# Editing a nanobody against a DUF6303 family protein

The starting design is a 126-residue nanobody that meets its target, a DUF6303 family protein, through all three binding loops. Every structure and binding effect described here is computed, not measured.

Target: MTTYRVVLAQGPRGNWRLFVALPGRVADWPTEEFAGTAIPSVSARAAALGRLGYRLAAGAFWGWDEDSDTAGGVILLAGAEVQPA

Starting design: QVQLQESGGGLVQAGGSLRLSCAASGGISSNYLMAWFRQAPGKAREFAAGIFWGVGAGDYEDSVKGRFTISRDNAKNTMYLQMNSLKPEDTAVYYCAAGHIYDVRDSTRPEYYDYWGKGTQVTVSS

Predicted starting complex, target first:
Amino acid sequence: MTTYRVVLAQGPRGNWRLFVALPGRVADWPTEEFAGTAIPSVSARAAALGRLGYRLAAGAFWGWDEDSDTAGGVILLAGAEVQPA
Amino acid sequence: QVQLQESGGGLVQAGGSLRLSCAASGGISSNYLMAWFRQAPGKAREFAAGIFWGVGAGDYEDSVKGRFTISRDNAKNTMYLQMNSLKPEDTAVYYCAAGHIYDVRDSTRPEYYDYWGKGTQVTVSS
Repeated sequence: MTTYRVVLAQGPRGNWRLFVALPGRVADWPTEEFAGTAIPSVSARAAALGRLGYRLAAGAFWGWDEDSDTAGGVILLAGAEVQPA
Repeated sequence: QVQLQESGGGLVQAGGSLRLSCAASGGISSNYLMAWFRQAPGKAREFAAGIFWGVGAGDYEDSVKGRFTISRDNAKNTMYLQMNSLKPEDTAVYYCAAGHIYDVRDSTRPEYYDYWGKGTQVTVSS
């Protein structure tokens, strides 16, 4: 029943990265990068999670949030709960 | 702009304990990685402990694991480092650091952190 948090984050050039936050070192977190600047579709995110060995937890949905970068610009993020596939 | 202020440093005998605090103000959110780095005289700044604000679990450099505990208080926007069983080799200036999680690929590398405190001295005497 353990779930983890997946984050889909917009990088400074508009590119997208998906990672699963786990206890321990950030360098060891499962990560996928997406080509281009388009927001990855829900199906593209699910495929990336599958390659990393995860799936959305039952009843989970993506929630969007925003943050500020160091230059004061807006960065978009999305999060959801996942479990090992 | 994020501002970080360390406190709690001082002089302590070997085997003793200290608790460091890092108060954050301005735009810190749950999407930050925060960390303590330390720098002994004549040495490079090195990672001691880190915490992903959103998860709350800590990561530690091997030499401090089991002796140091990193934690946070969301209501106060403050990170703590509880340092137990202190040794003379723990003597250093301790720096608080923060970086956006989307940029940090290795929590042990100082170049991934955008915001830094001014440091607090910890001195452990024999």

Numbering runs sequentially along each chain, without an antibody scheme. CDR1 hydrogen-bonds to target Asp67, CDR2 lies against target Ala21, Arg25 and Trp29, and CDR3 reaches across target Arg17 and Phe19.

All edits are to the binder. Each mutant is built from the parent sequence, the best design so far, and replaces it only if predicted to bind better.

## 1. Ser107→Ile

Ser107 in CDR3 rests against Val26, in a target helix. Does isoleucine here give better affinity than the parent sequence has?

Prediction: No, poorer affinity. The mutant finds no reliable pose, perhaps because a branched side chain crowds this spot.

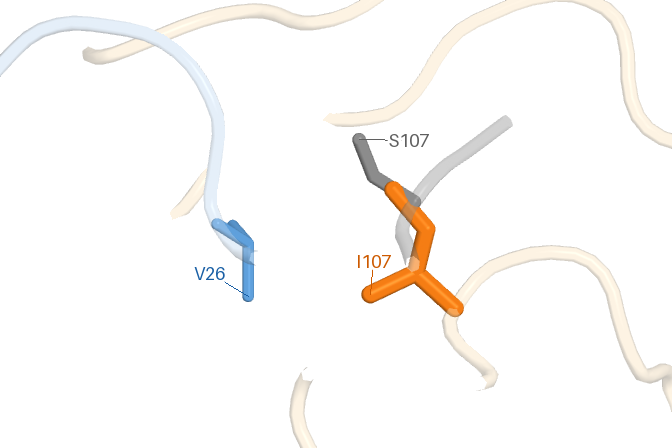
Ser107→Ile beside target Val26, with the old side chain gray, the new one orange and target residues blue. Throughout, dashed lines are the polar contacts of just the one model drawn; only those that persist from model to model count as bonds in the text.

## 2. Asp59→Tyr, Tyr102→Phe, Asp106→Glu

Asp59 in CDR2 salt-bridges target Arg25. In CDR3, Tyr102 covers target Ala9, Gly11 and Pro12, while Asp106 has no steady partner. Does this mutant hold on as well as before?

Prediction: No, it holds on less well, and its placement is uncertain. Removing the salt bridge's acid is a plausible, unisolated cause.

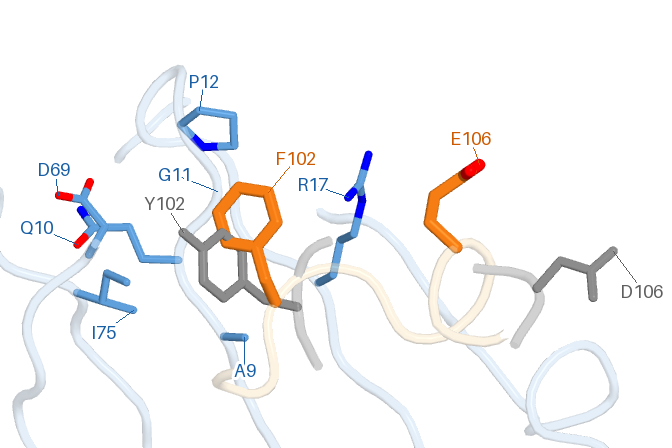
Tyr102→Phe and Asp106→Glu, with target residues including Ala9, Pro12 and Arg17.

## 3. Leu33→Val

Leu33 in CDR1 leans on target Val26. Would one anticipate weaker binding with valine?

Prediction: Yes, weaker binding, with no dependable pose. Valine may be too short to preserve the hydrophobic contact.

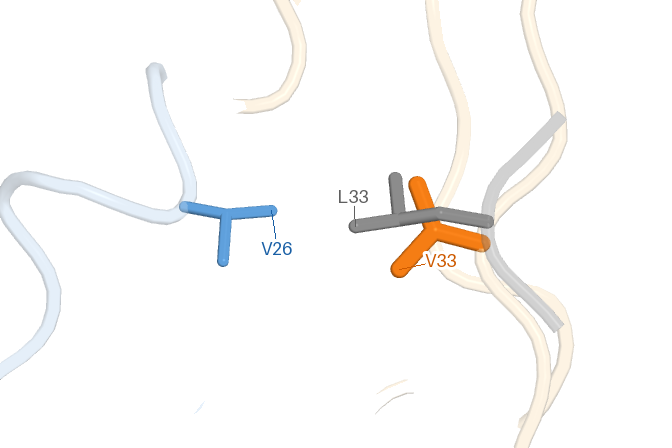
Leu33→Val near target Val26.

## 4. Asn31→Asp, Thr108→Val, Tyr115→Lys

Asn31 in CDR1 hydrogen-bonds to target Asp67. In CDR3, Thr108 grazes target Arg25 and Tyr115 meets target Thr70. Are these edits likely to reinforce the interaction?

Prediction: No, they likely undermine it, leaving the pose unresolved. Asp31 could repel target Asp67, though the other edits may contribute.

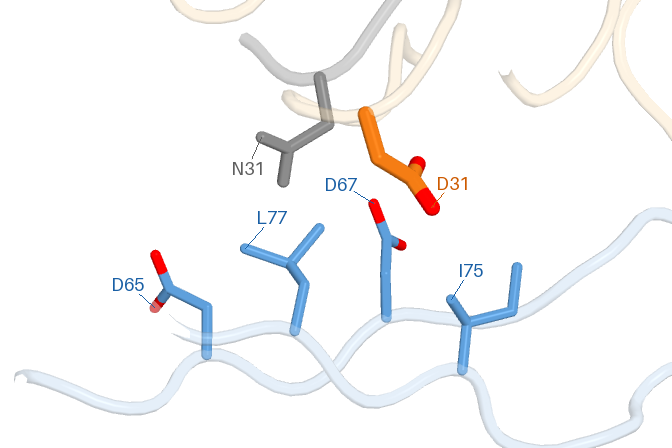
Asn31→Asp with target Asp65, Asp67, Ile75 and Leu77.

## 5. Val55→Ala

Val55 in CDR2 just brushes target Ala21. Does alanine improve affinity?

Prediction: Yes, better affinity, so this mutant becomes the parent sequence. Ala55 lightly touches target Arg5 and Ala21. Binder Phe52 gains target Val7, although binder Ile101 loses its backbone hydrogen bond to target Arg17. Less bulk may let CDR2 settle closer.

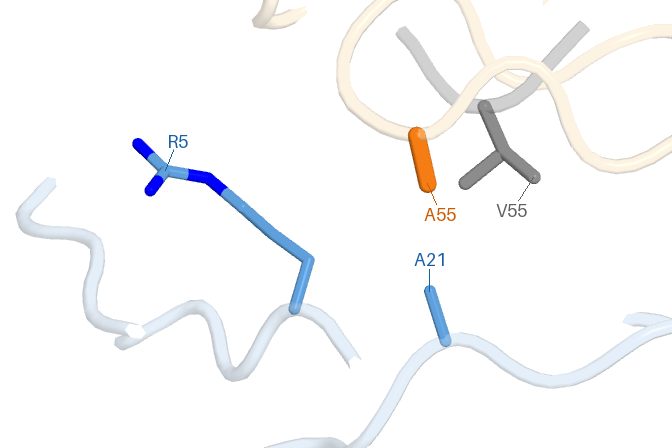
Val55→Ala with target Arg5 and Ala21.

## 6. Ile101→Pro

Ile101 in CDR3 sits against the target's aromatic Phe19 and Trp29. Does the proline mutant keep as good a hold?

Prediction: No, its hold weakens. Pro101 keeps target Phe19 but trades Trp29 for Leu77. New packing by binder Asn31 and Val104 apparently cannot compensate for a poorer fit.

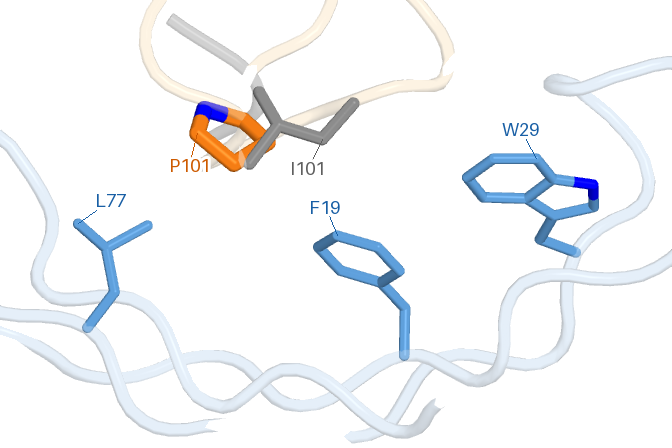
Ile101→Pro with target Phe19, Trp29 and Leu77.

## 7. Phe52→Pro

Phe52 in CDR2 contacts target Val7, Ala21 and Trp29. Should proline be expected to weaken binding?

Prediction: Yes, binding is weaker and no clear pose emerges. Proline probably leaves this hydrophobic patch unfilled and may distort the loop.

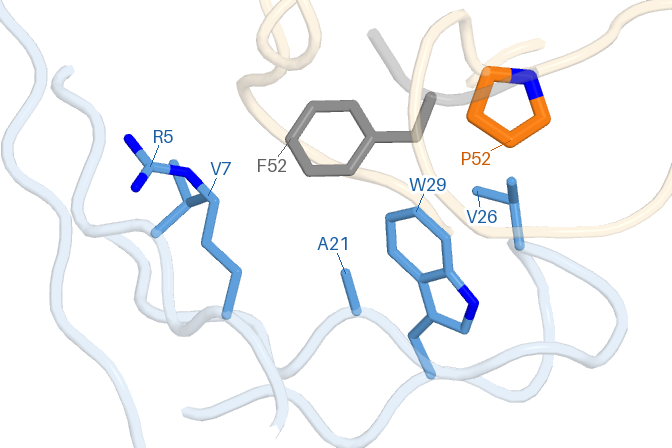
Phe52→Pro with target residues including Val7, Ala21 and Trp29.

## 8. Ile101→Leu

Ile101 bridges target Phe19 and Trp29. Is its isomer leucine likely to reinforce the interaction?

Prediction: No, it likely undermines it. Leu101 keeps both contacts and adds target Val7, but target Arg25 loses its salt bridge with binder Asp59 and its packing with binder Thr108. Different branching may shift the whole binder.

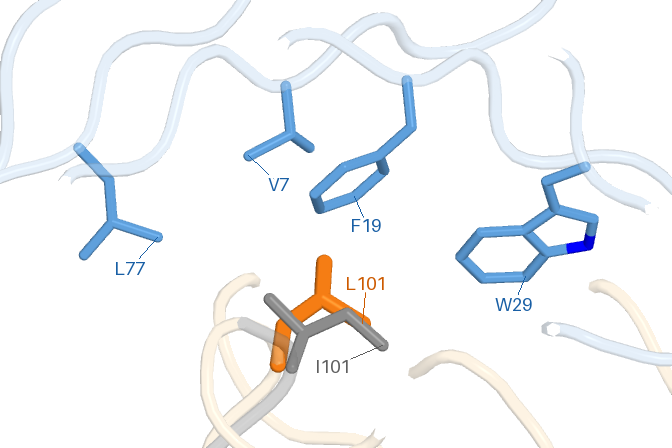
Ile101→Leu with target Val7, Phe19, Trp29 and Leu77.

## 9. Tyr115→Ile

Tyr115 in CDR3 now only skims target Thr70. Does isoleucine give better affinity?

Prediction: No, about equal affinity, so the parent sequence stays. Ile115 makes no steady contact, suggesting that the ring contributes little.

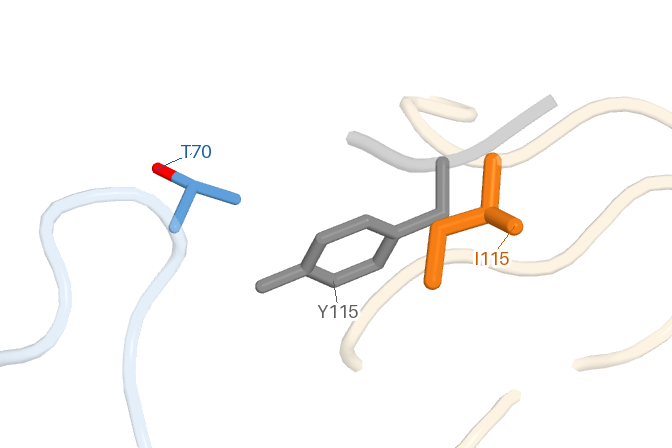
Tyr115→Ile near target Thr70.

## 10. Tyr32→Leu

Tyr32 in CDR1 grazes target Asp67 and Ser68. Does the leucine mutant hold on as well?

Prediction: Yes, about as well, and the edit is not kept. Leu32 has no lasting target contact. Binder His100 gains a hydrogen bond to target Asp67 but leaves target Ile75, possibly an even trade.

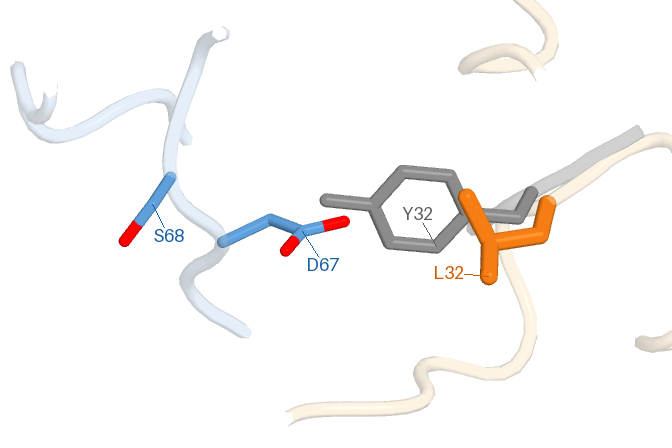
Tyr32→Leu with target Asp67 and Ser68.

## 11. Ala55→Val, Ile101→Gly, Val104→Ile

Ala55 brushes target Arg5 and Ala21, Ile101 meets target Phe19 and Trp29, and Val104 in CDR3 skims target Arg17 and Val26. Would one anticipate weaker binding from this mutant?

Prediction: Yes, far weaker, with no trustworthy pose. Glycine removes a hydrophobic anchor and Val55 reverses an earlier gain, but the three effects cannot be separated.

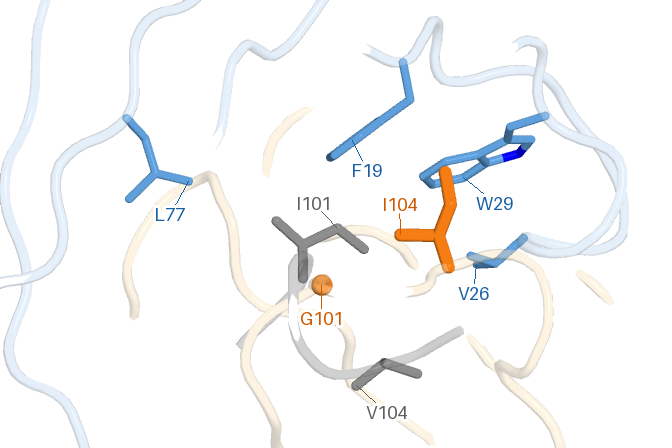
Val104→Ile and Ile101→Gly, laid onto the parent's pose, with target Phe19, Val26, Trp29 and Leu77.

## 12. Leu33→Lys

Leu33 lies against target Val26. Is lysine likely to strengthen the interaction?

Prediction: No, it likely weakens it severely, and placement becomes uncertain. A charge probably suits this nonpolar neighbor badly. Together with the valine result, this suggests that both size and hydrophobicity matter.

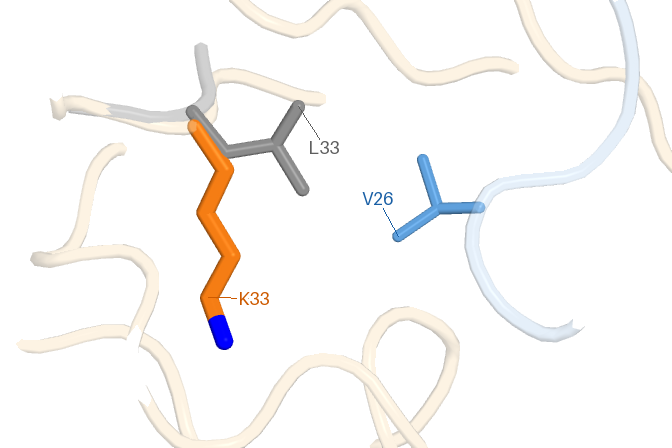
Leu33→Lys near target Val26.

## 13. Gly54→Phe

Gly54 in CDR2 makes slight contact with Arg5, on a target strand. Does phenylalanine raise affinity?

Prediction: No, affinity falls. Phe54 packs against target Arg5, and binder Asp59 gains a hydrogen bond to target Val26's backbone, but binder Tyr60 and Thr108 lose contacts with target Arg25. The ring may push the binder out of register.

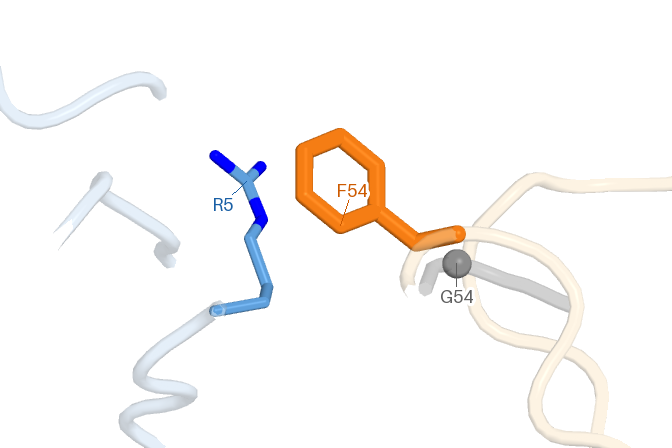
Gly54→Phe beside target Arg5.

## 14. Ile101→Met, Arg105→Met, Thr108→Ile

In CDR3, Ile101 contacts target Phe19 and Trp29, Arg105 sits near the like-charged target Arg17, and Thr108 rests on target Arg25. Does this mutant hold on as well as before?

Prediction: No, less well. All three new side chains pack against the same partners, the charge repulsion disappears, and binder Tyr102 leaves target Pro12. These contacts do not clearly explain the decline.

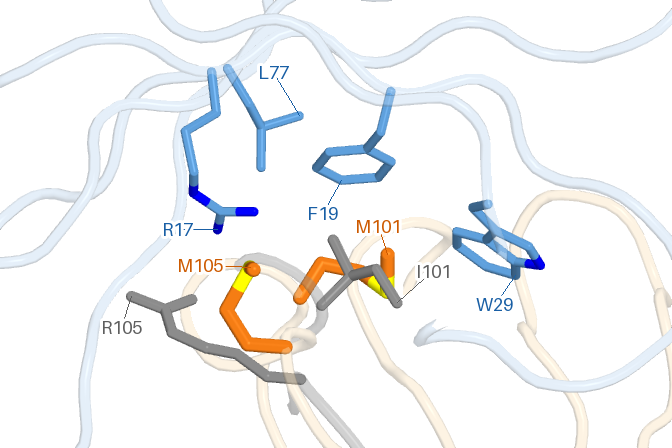
Ile101→Met and Arg105→Met with target Arg17, Phe19, Trp29 and Leu77.

## 15. Ala57→Val

Ala57 in CDR2 only brushes Leu22 and Pro23 in a target loop. Would one anticipate weaker binding with valine?

Prediction: No, one would anticipate better binding, and Val57 joins Ala55 in the parent sequence. It packs against target Ala21, Leu22 and Pro23, its extra methyl groups probably filling a nonpolar gap.

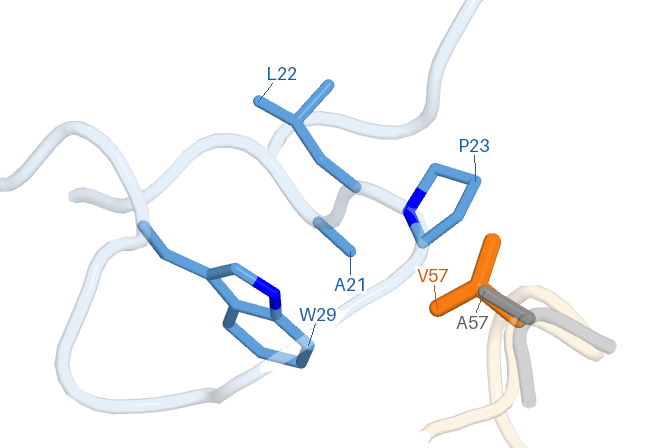
Ala57→Val with target Ala21, Leu22, Pro23 and Trp29.

## 16. Tyr32→Asn

Tyr32 lightly touches target Asp67. Is asparagine likely to reinforce the interaction?

Prediction: No, it likely undermines it. Asn32 has no steady partner, and binder Asn31 loses its hydrogen bond and packing with target Asp67. Since leucine is tolerated, a larger, more hydrophobic residue here may support the loop.

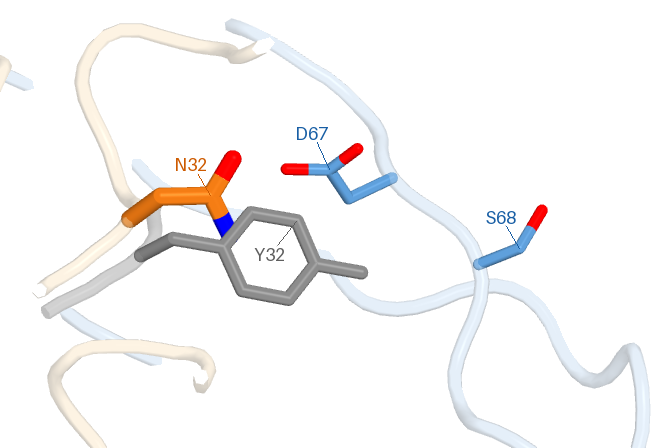
Tyr32→Asn with target Asp67 and Ser68.

## 17. Tyr32→Asn, Gly54→Leu, Glu111→Asp

Tyr32 grazes target Asp67, Gly54 grazes target Arg5, and Glu111 in CDR3 has no steady contact. Do these edits give better affinity?

Prediction: No, far poorer affinity. Leu54 meets target Arg5, but binder Asn31 again loses target Asp67, and binder Val57 leaves target Ala21. Hydrophobic bulk at position 54 may compound the cost of Asn32, though Asp111 is untested alone.

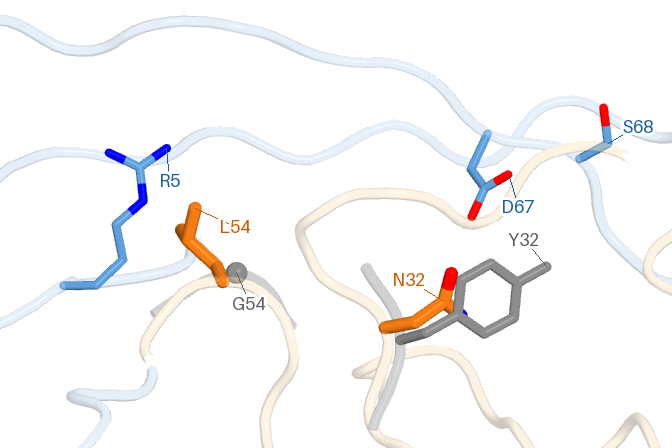
Gly54→Leu and Tyr32→Asn with target Arg5, Asp67 and Ser68.

## 18. Gly54→Asp, Gly58→Thr, Asp103→Gln

In CDR2, Gly54 skims target Arg5 and Gly58 shares a backbone hydrogen bond with target Gly24. Asp103 in CDR3 brushes target Pro12. Does this mutant hold on as well as the parent sequence?

Prediction: Yes, and far better, so all three edits are kept. Asp54 salt-bridges target Arg5, Thr58 retains the backbone bond, and Gln103 grazes target Arg17. Binder Asn31 gains a hydrogen bond to target Asp65 and binder His100 adds packing, while binder Asn31 and Tyr102 shed some. Charge pairing is a plausible reason, but no edit is isolated.

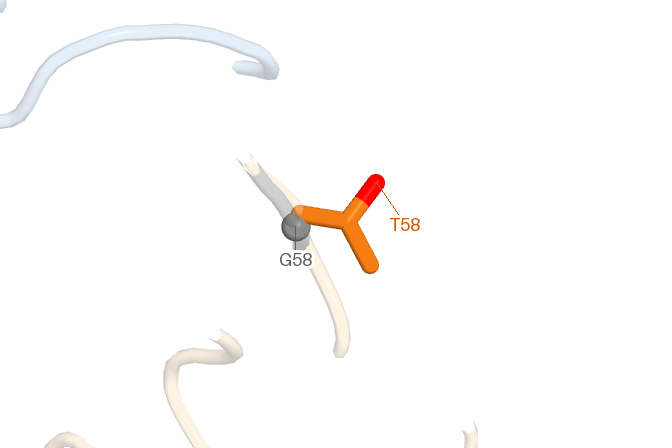
Gly58→Thr, with no target residue close enough to be drawn.

## The resulting design

Mutant 18 is the best overall, carrying Gly54→Asp, Val55→Ala, Ala57→Val, Gly58→Thr and Asp103→Gln. It has a confidently modelled interface and is predicted to bind far better than the start.

Final design: QVQLQESGGGLVQAGGSLRLSCAASGGISSNYLMAWFRQAPGKAREFAAGIFWDAGVTDYEDSVKGRFTISRDNAKNTMYLQMNSLKPEDTAVYYCAAGHIYQVRDSTRPEYYDYWGKGTQVTVSS

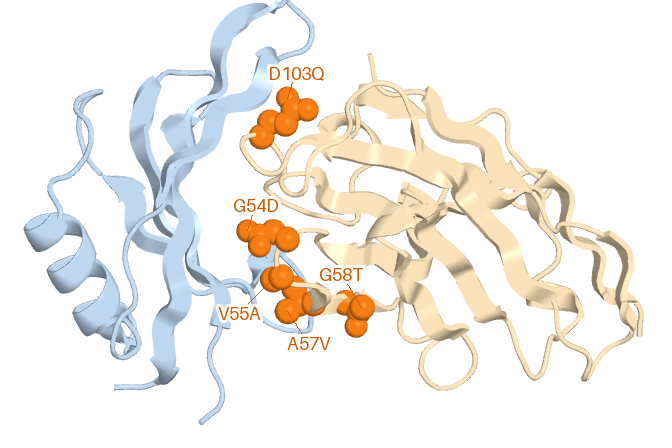
The final complex, with the target pale blue, the binder pale orange and side chains that differ from the start as orange spheres.

## What this target wants

The predictions favor closely fitted hydrophobic side chains: binder Phe52 and Ile101 on the target patch formed by Val7, Phe19, Ala21 and Trp29, a small alanine at binder position 55, and binder Val57 against the target's Ala21–Pro23 loop. They also favor keeping binder Leu33 and the compact Ser107, which both start against target Val26.

Around that core, the preferred design answers the target's charges. Binder Asp54 pairs with target Arg5, binder Asp59 and Glu61 with target Arg25, and binder Arg105 with target Glu33, while neutral binder Asn31 hydrogen-bonds to target Asp65 and Asp67. Support for these pairings comes from the modelled structure and combined edits.

Binder position 115 tolerates isoleucine, and 32 tolerates leucine. The predictions argue against asparagine at 32, valine or lysine at 33, proline at 52, hydrophobic bulk at 54, and reshaping Ile101, even to leucine.